The target is a Rap1a/Tai family immunity protein from Pseudomonas, possibly a single domain of it: MKALMAALALASMMSSGAAWADGNDLMQTCQSLLQFDDNGKANSPMKIGQCIGYMNGAIGIASELNKYLPKEDQICLPNGTSTPIQLARVVVNFMKRSPQIMSYDDGAITLAAFQAAYPCK

The starting design is a 93-residue minibinder: SLRERLDEALEELIRAILEFVREAEENPDGASEAVAEALEEFRERLSALQDVIDAARGDEDDREYAREYQRMYDVFLGMFREAEERQRERRRR

A model of the two together, with the target as the first chain:
């Protein structure tokens, strides 16, 4: 019961700012940050900020969710991988490798990307 | 326009945040003057953004737009306060 309630709360928190957002929205938002990092162009400061805030929040939620996940699903970020830019690149690259998931929830995609990139031992 | 000023203030805040992150990564002990200067710039850009948000809130045409920026400001204010607390703890040591 506690794990189910935590999962529901996590899903609610991850989608609260953009209910029913999917991978296309996540891609568009976080590519803005990556473009800014790559060439200094801030075509949409709001989208850049949204990606930064999203990645910062996703780290905190994923860490809390680990308490309720089996070890093979847990996320273990290495020291020094906490920057929003690095995490945005992980998520964007995951979506590029898996275009069939672009219509899935942004939160589910982000969680899967972190699980694939940063499994626990 | 106020919308352009909001975008400009937010862009400058984002630049300050990313510079702070870069300086903190390059100076992991946290005692560097560069880290302290970057954190102060972060604070100054937060204040500048809040001023423009307050101006935009008084304008009926921009009020909903300003609310989006206020939510973003609140996120970055939280990040700043955590960074400030870490800076304070490192100075004690």

Binder helices 1 and 3 lie against a largely helical target site that includes Phe36, Pro45, Met46, Ile48, Gly49, Ile52 and Ile85. Every structure here is a computed model, and every outcome is predicted rather than measured. Each step alters the incumbent, the best design so far, and is judged against it. Substituted residues belong to the binder, and their contact partners to the target.

Step 1. What does p.Glu11Ser + p.Glu68Arg + p.Met72Ile + p.Val75Met do? On helix 1, Glu11 touches Ala42 and Pro45. On helix 3, Glu68 meets Met46, Met72 spans Met46, Gly49 and Gln50, and Val75 grazes Gly53.

Prediction: Binding is expected to be much weaker. The model cannot place the variant reliably, and no single substitution can be blamed.

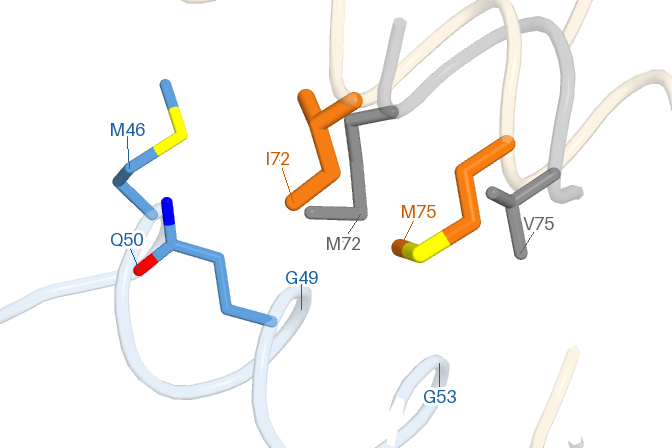
Binder p.Met72Ile and p.Val75Met near target Met46, Gly49, Gln50 and Gly53, with old side chains gray, new ones orange and target residues blue. The close-ups each come from a single predicted structure, whose polar contacts are dashed; a bond that most other predictions lack is treated as absent in the text.

Step 2. What about p.Glu11Asp alone, shortening the side chain beside Ala42 and Pro45?

Prediction: Predicted binding is sharply reduced, with no dependable pose. The charge is preserved, so shorter reach or aspartate's poorer fit in helices may be responsible.

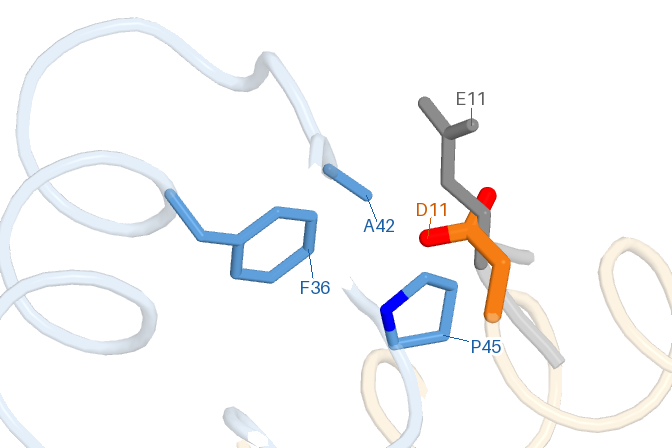
Binder p.Glu11Asp near target Phe36, Ala42 and Pro45.

Step 3. How does p.Leu10Thr + p.Ile14Pro + p.Val21Leu + p.Phe76Ile fare? Leu10 covers Pro45 and Met46, while Ile14 nestles among Phe36, Pro45, Ile48 and Ile52. Val21, also on helix 1, meets Thr83, and Phe76 on helix 3 covers Gly49 and Ile52.

Prediction: The variant comes out far behind in the prediction, its placement uncertain. Proline disrupts helices and is one plausible cause.

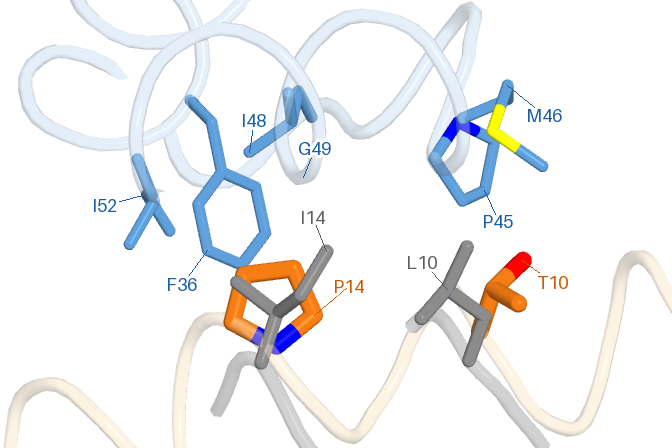
Binder p.Ile14Pro and p.Leu10Thr, overlaid on the earlier pose, near target Phe36, Pro45, Met46 and Ile52.

Step 4. What follows from p.Glu23Leu, at a helix 1 position with no lasting target contact?

Prediction: Predicted binding is improved, and this variant becomes the incumbent. Leu23 makes no lasting contact either, so the interface offers no explanation. Leucine might stabilize the binder's own helix.

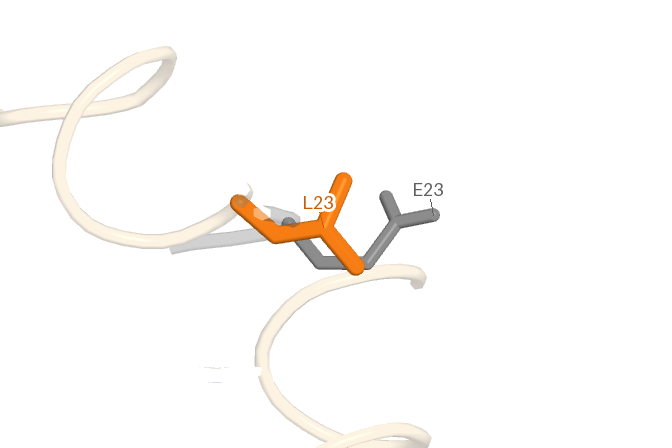
Binder p.Glu23Leu, with no target residue near enough to draw.

Step 5. Where does p.Ile14Val + p.Met72Leu + p.Phe76Gln + p.Glu82Met lead? Ile14 sits in its hydrophobic cluster, Met72 and Phe76 flank Gly49, and Glu82 on helix 3 brushes Asn56.

Prediction: Predicted binding is far weaker, and no trustworthy pose emerges. A loss of nonpolar surface at positions 14 and 76 could contribute.

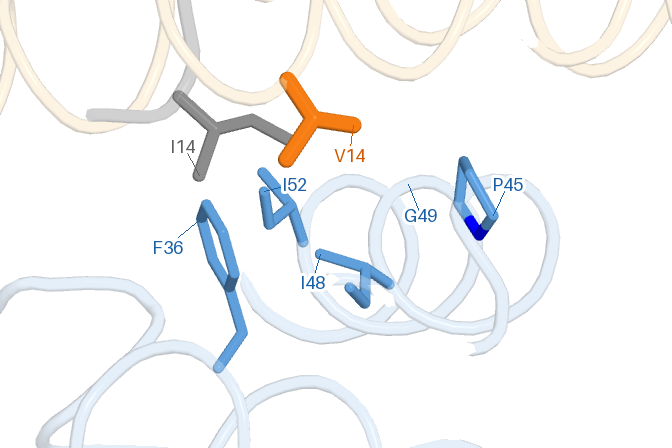
Binder p.Ile14Val near target Phe36, Pro45, Ile48 and Ile52.

Step 6. And p.Ile14Val by itself, trimming a methyl group from the contact with Phe36, Pro45, Ile48 and Ile52?

Prediction: This too falls far behind in the prediction. Val14 keeps the other partners but loses Pro45, as does binder Glu11, while binder Val21 picks up Pro84. Isoleucine's extra reach appears necessary to fill this hollow.

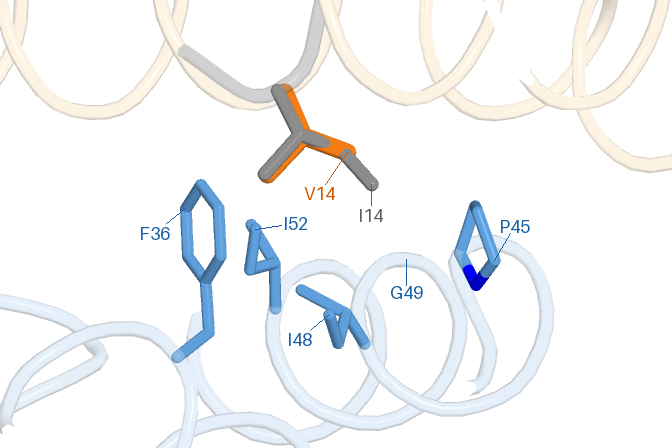
Binder p.Ile14Val alone, near target Phe36, Pro45, Ile48 and Ile52.

Step 7. What happens with p.Ile14Thr + p.Leu18Ile + p.Met72Ile + p.Met79Phe? Alongside the contacts of Ile14 and Met72, Leu18 on helix 1 touches Phe36, Ile52 and Ile85, and Met79 on helix 3 touches Ile52 and Asn56.

Prediction: Predicted binding is greatly reduced, leaving the pose unresolved. Threonine is as short as valine and more polar, making position 14 a suspect.

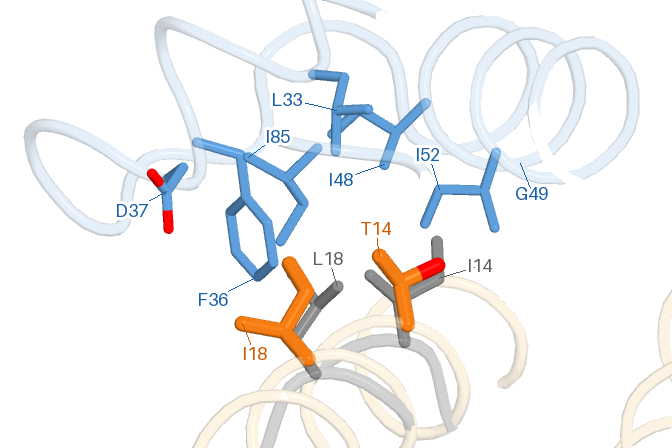
Binder p.Ile14Thr and p.Leu18Ile near target Phe36, Ile48, Ile52 and Ile85.

Step 8. Does p.Glu25Asp matter, where helix 1 skims Gly80, Thr81 and Thr83?

Prediction: Predicted binding is essentially unchanged, and the incumbent stays. Asp25 rests against Thr83, while binder Glu11 loses Pro45, so that loss need not be costly in itself.

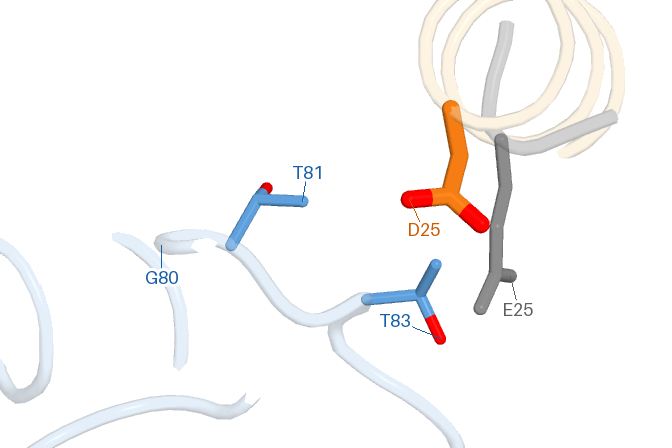
Binder p.Glu25Asp near target Gly80, Thr81 and Thr83.

Step 9. How about p.Glu25Gln, removing the charge beside the same target loop?

Prediction: The two come out level in the prediction, and Glu25 remains. Gln25 only grazes Thr81, Thr83 and Gln86, suggesting that charge matters little at this edge.

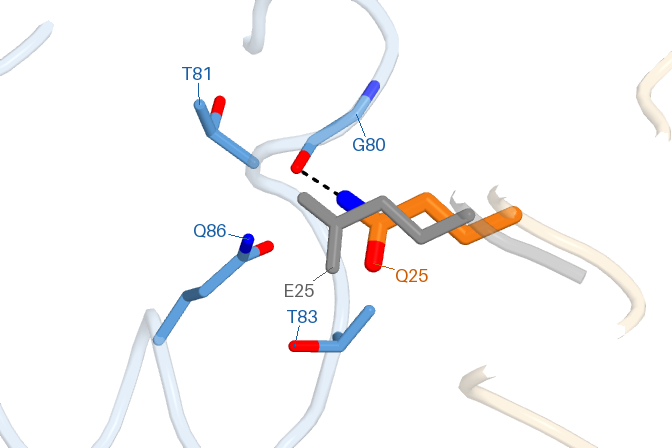
Binder p.Glu25Gln near target Gly80, Thr81, Thr83 and Gln86.

Step 10. What comes of p.Asp7Leu + p.Arg22Asp + p.Glu25Lys + p.Glu68Ile? On helix 1, Asp7 touches Pro45, Arg22 has no regular partner and Glu25 skims the loop. Glu68 meets Met46.

Prediction: Much weaker binding is predicted, without a credible pose. Every substitution alters charge, and their effects cannot be separated.

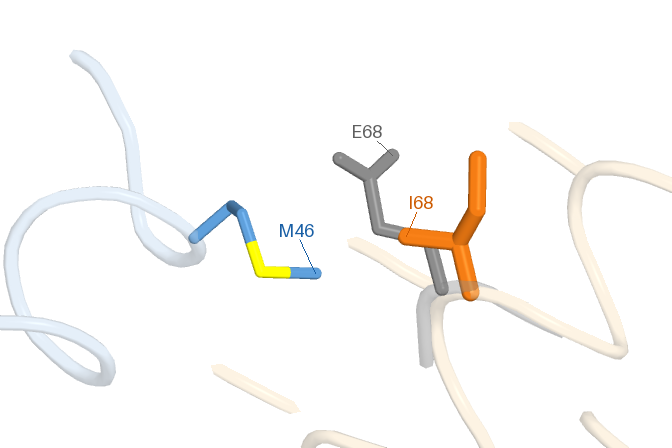
Binder p.Glu68Ile, overlaid on the earlier pose, near target Met46.

Step 11. How does p.Leu10Met + p.Arg15Gln + p.Glu68Asp + p.Tyr69Arg compare? Leu10, Glu68 and helix 3's Tyr69 surround Met46. Arg15 on helix 1 lies against Phe36 and hydrogen-bonds to the Gly40 backbone.

Prediction: The variant trails badly in the prediction and cannot be positioned with confidence. Disturbing the surroundings of Met46 may contribute.

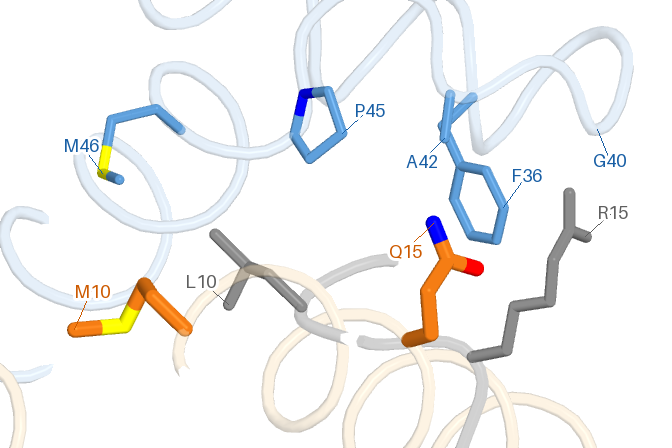
Binder p.Arg15Gln and p.Leu10Met near target Phe36, Gly40, Pro45 and Met46.

Step 12. What does p.Glu11Phe + p.Arg15Leu + p.Val21Tyr + p.Met72Gly bring? The old residues contact Ala42 and Pro45 (Glu11), Phe36 and Gly40 (Arg15), Thr83 (Val21), and Met46, Gly49 and Gln50 (Met72).

Prediction: Predicted binding is about the same, and the incumbent holds. The binder sits differently, however: Phe11 meets Phe36, Tyr21 reaches Asn56 and Pro84, Leu15 has no stable partner, and Gly72 just brushes Pro45 and Met46. The new aromatic contacts may offset the losses, which says little about what the original pose tolerates.

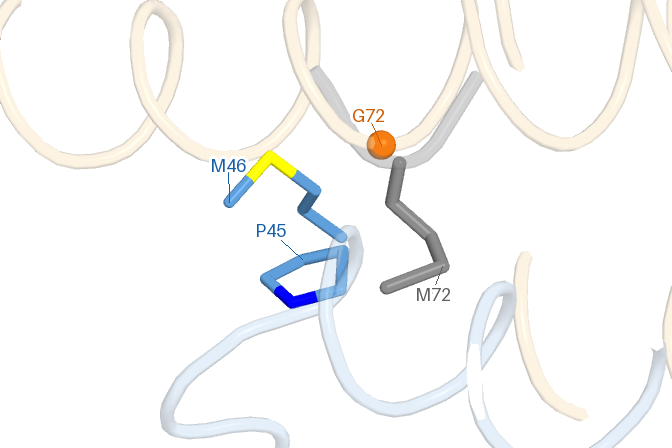
Binder p.Met72Gly near target Pro45 and Met46, with the old binder overlaid on the new pose.

Step 13. What results from p.Ile17Phe + p.Glu25Gln + p.Asp51Ala + p.Tyr69Phe? Ile17 on helix 1 and Asp51 on helix 2 lack lasting target contacts, Glu25 skims the loop, and Tyr69 touches Met46.

Prediction: Predicted binding is stronger, and all four substitutions join Leu23 in the new incumbent. Phe17 reaches Ile52 and Pro84, while Gln25 touches Thr83 and hydrogen-bonds to the Thr81 backbone. Phe69 keeps Met46, binder Glu68 loses it, and Ala51 stays clear of the target. Phe17's added hydrophobic contact is a plausible contributor, but it is never tested alone.

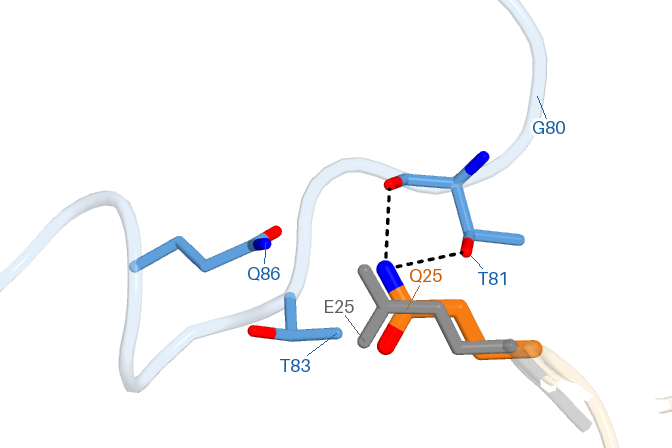
Binder p.Glu25Gln near target Gly80, Thr81, Thr83 and Gln86.

Step 14. What is the effect of p.Leu10Ile, swapping isomers against Pro45 and Met46?

Prediction: Predicted binding drops steeply. Ile10 makes only glancing contact with both, and binder Glu11 loses Pro45. Branching nearer the backbone probably puts the bulk where it covers this patch poorly.

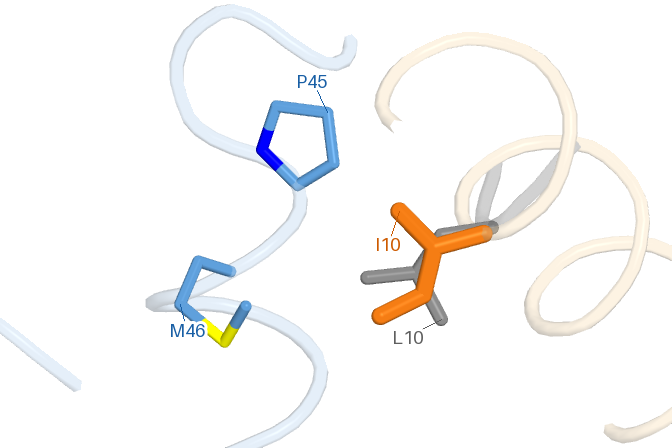
Binder p.Leu10Ile near target Pro45 and Met46.

Step 15. What if p.Met72His replaces the chain lying along Met46, Gly49 and Gln50?

Prediction: The variant lands far behind in the prediction. His72 retains Met46 and Gly49 but loses Gln50, although binder Glu68 regains Met46. In this pose, a rigid polar ring may follow the target helix less well than flexible methionine.

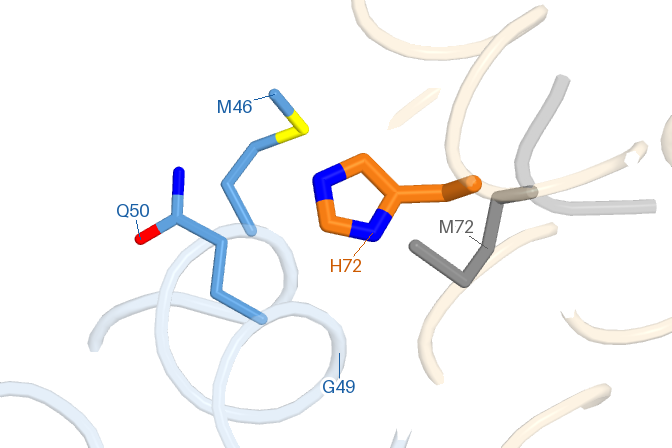
Binder p.Met72His near target Met46, Gly49 and Gln50.

Step 16. How does p.Gln25Ala fare, removing the side chain that touches Thr83 and bonds to Thr81?

Prediction: Predicted binding is effectively unchanged, so Gln25 stays. Ala25 has no lasting partner, implying that the hydrogen bond adds little, perhaps because water competes for it.

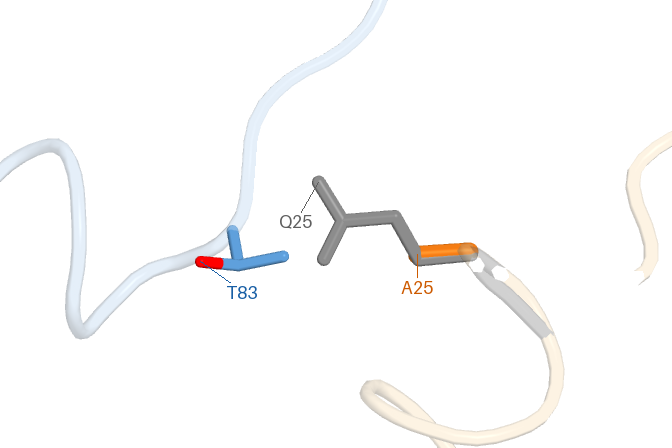
Binder p.Gln25Ala near target Thr83, with the old binder overlaid on the new pose.

Step 17. What about p.Leu10Glu + p.Glu11Arg + p.Leu18Gln + p.Met72Gln? Leu10 covers Pro45 and Met46, Glu11 touches Phe36, Ala42 and Pro45, Leu18 meets Phe36 and Ile85, and Met72 spans Met46, Gly49 and Gln50.

Prediction: Predicted binding is far weaker, and the pose is in doubt. Polar replacements for three hydrophobic residues probably suit this oily surface poorly, though individual effects are unknown.

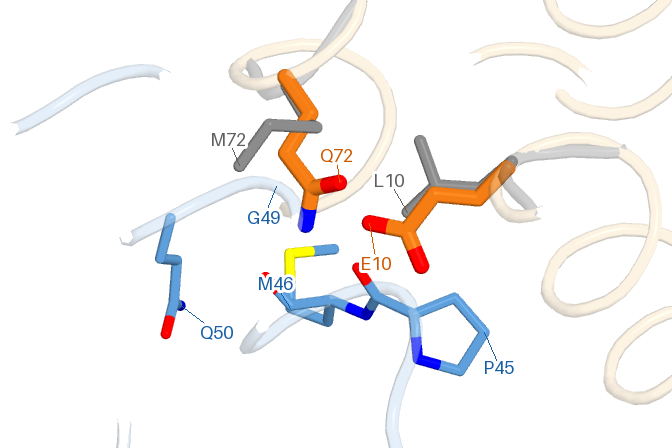
Binder p.Met72Gln and p.Leu10Glu, overlaid on the earlier pose, near target Pro45, Met46, Gly49 and Gln50.

The best design is that of step 13, carrying p.Ile17Phe + p.Glu23Leu + p.Glu25Gln + p.Asp51Ala + p.Tyr69Phe. Its interface is confidently modelled, and its predicted binding is much stronger than the starting design's: SLRERLDEALEELIRAFLEFVRLAQENPDGASEAVAEALEEFRERLSALQAVIDAARGDEDDREYAREFQRMYDVFLGMFREAEERQRERRRR

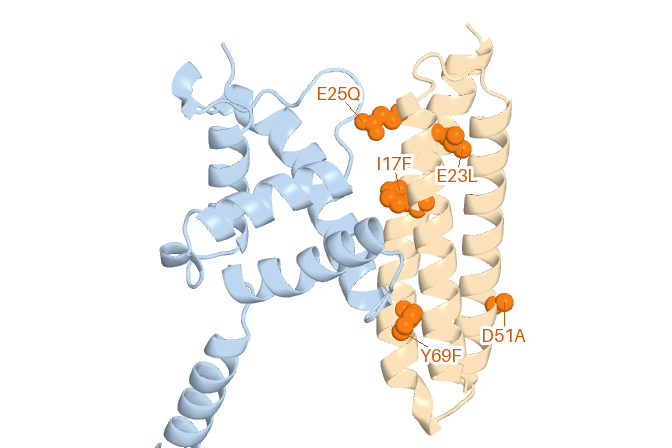
The final complex, with the target pale blue, the binder pale orange and side chains that differ from the start as orange spheres.

Against this target, the predictions favor closely fitted hydrophobic side chains. Binder Leu10 covers target Pro45 and Met46, Ile14 fills the hollow formed by Phe36, Pro45, Ile48 and Ile52, and flexible Met72 follows Met46, Gly49 and Gln50. At binder position 11, glutamate is preferred to aspartate.

Less directly supported are the binder's nonpolar Phe17, Leu18, Val21, Phe69, Phe76 and Met79, which extend the interface, and Arg15 with its bond to target Gly40, since none is varied alone. Leu23 is favored without touching the target, while position 25 accepts acidic, amide or small side chains.

In this pose, the predictions argue against shortening position 11 or 14, branching near the backbone at 10, placing histidine at 72, and making several hydrophobic contact residues polar at once.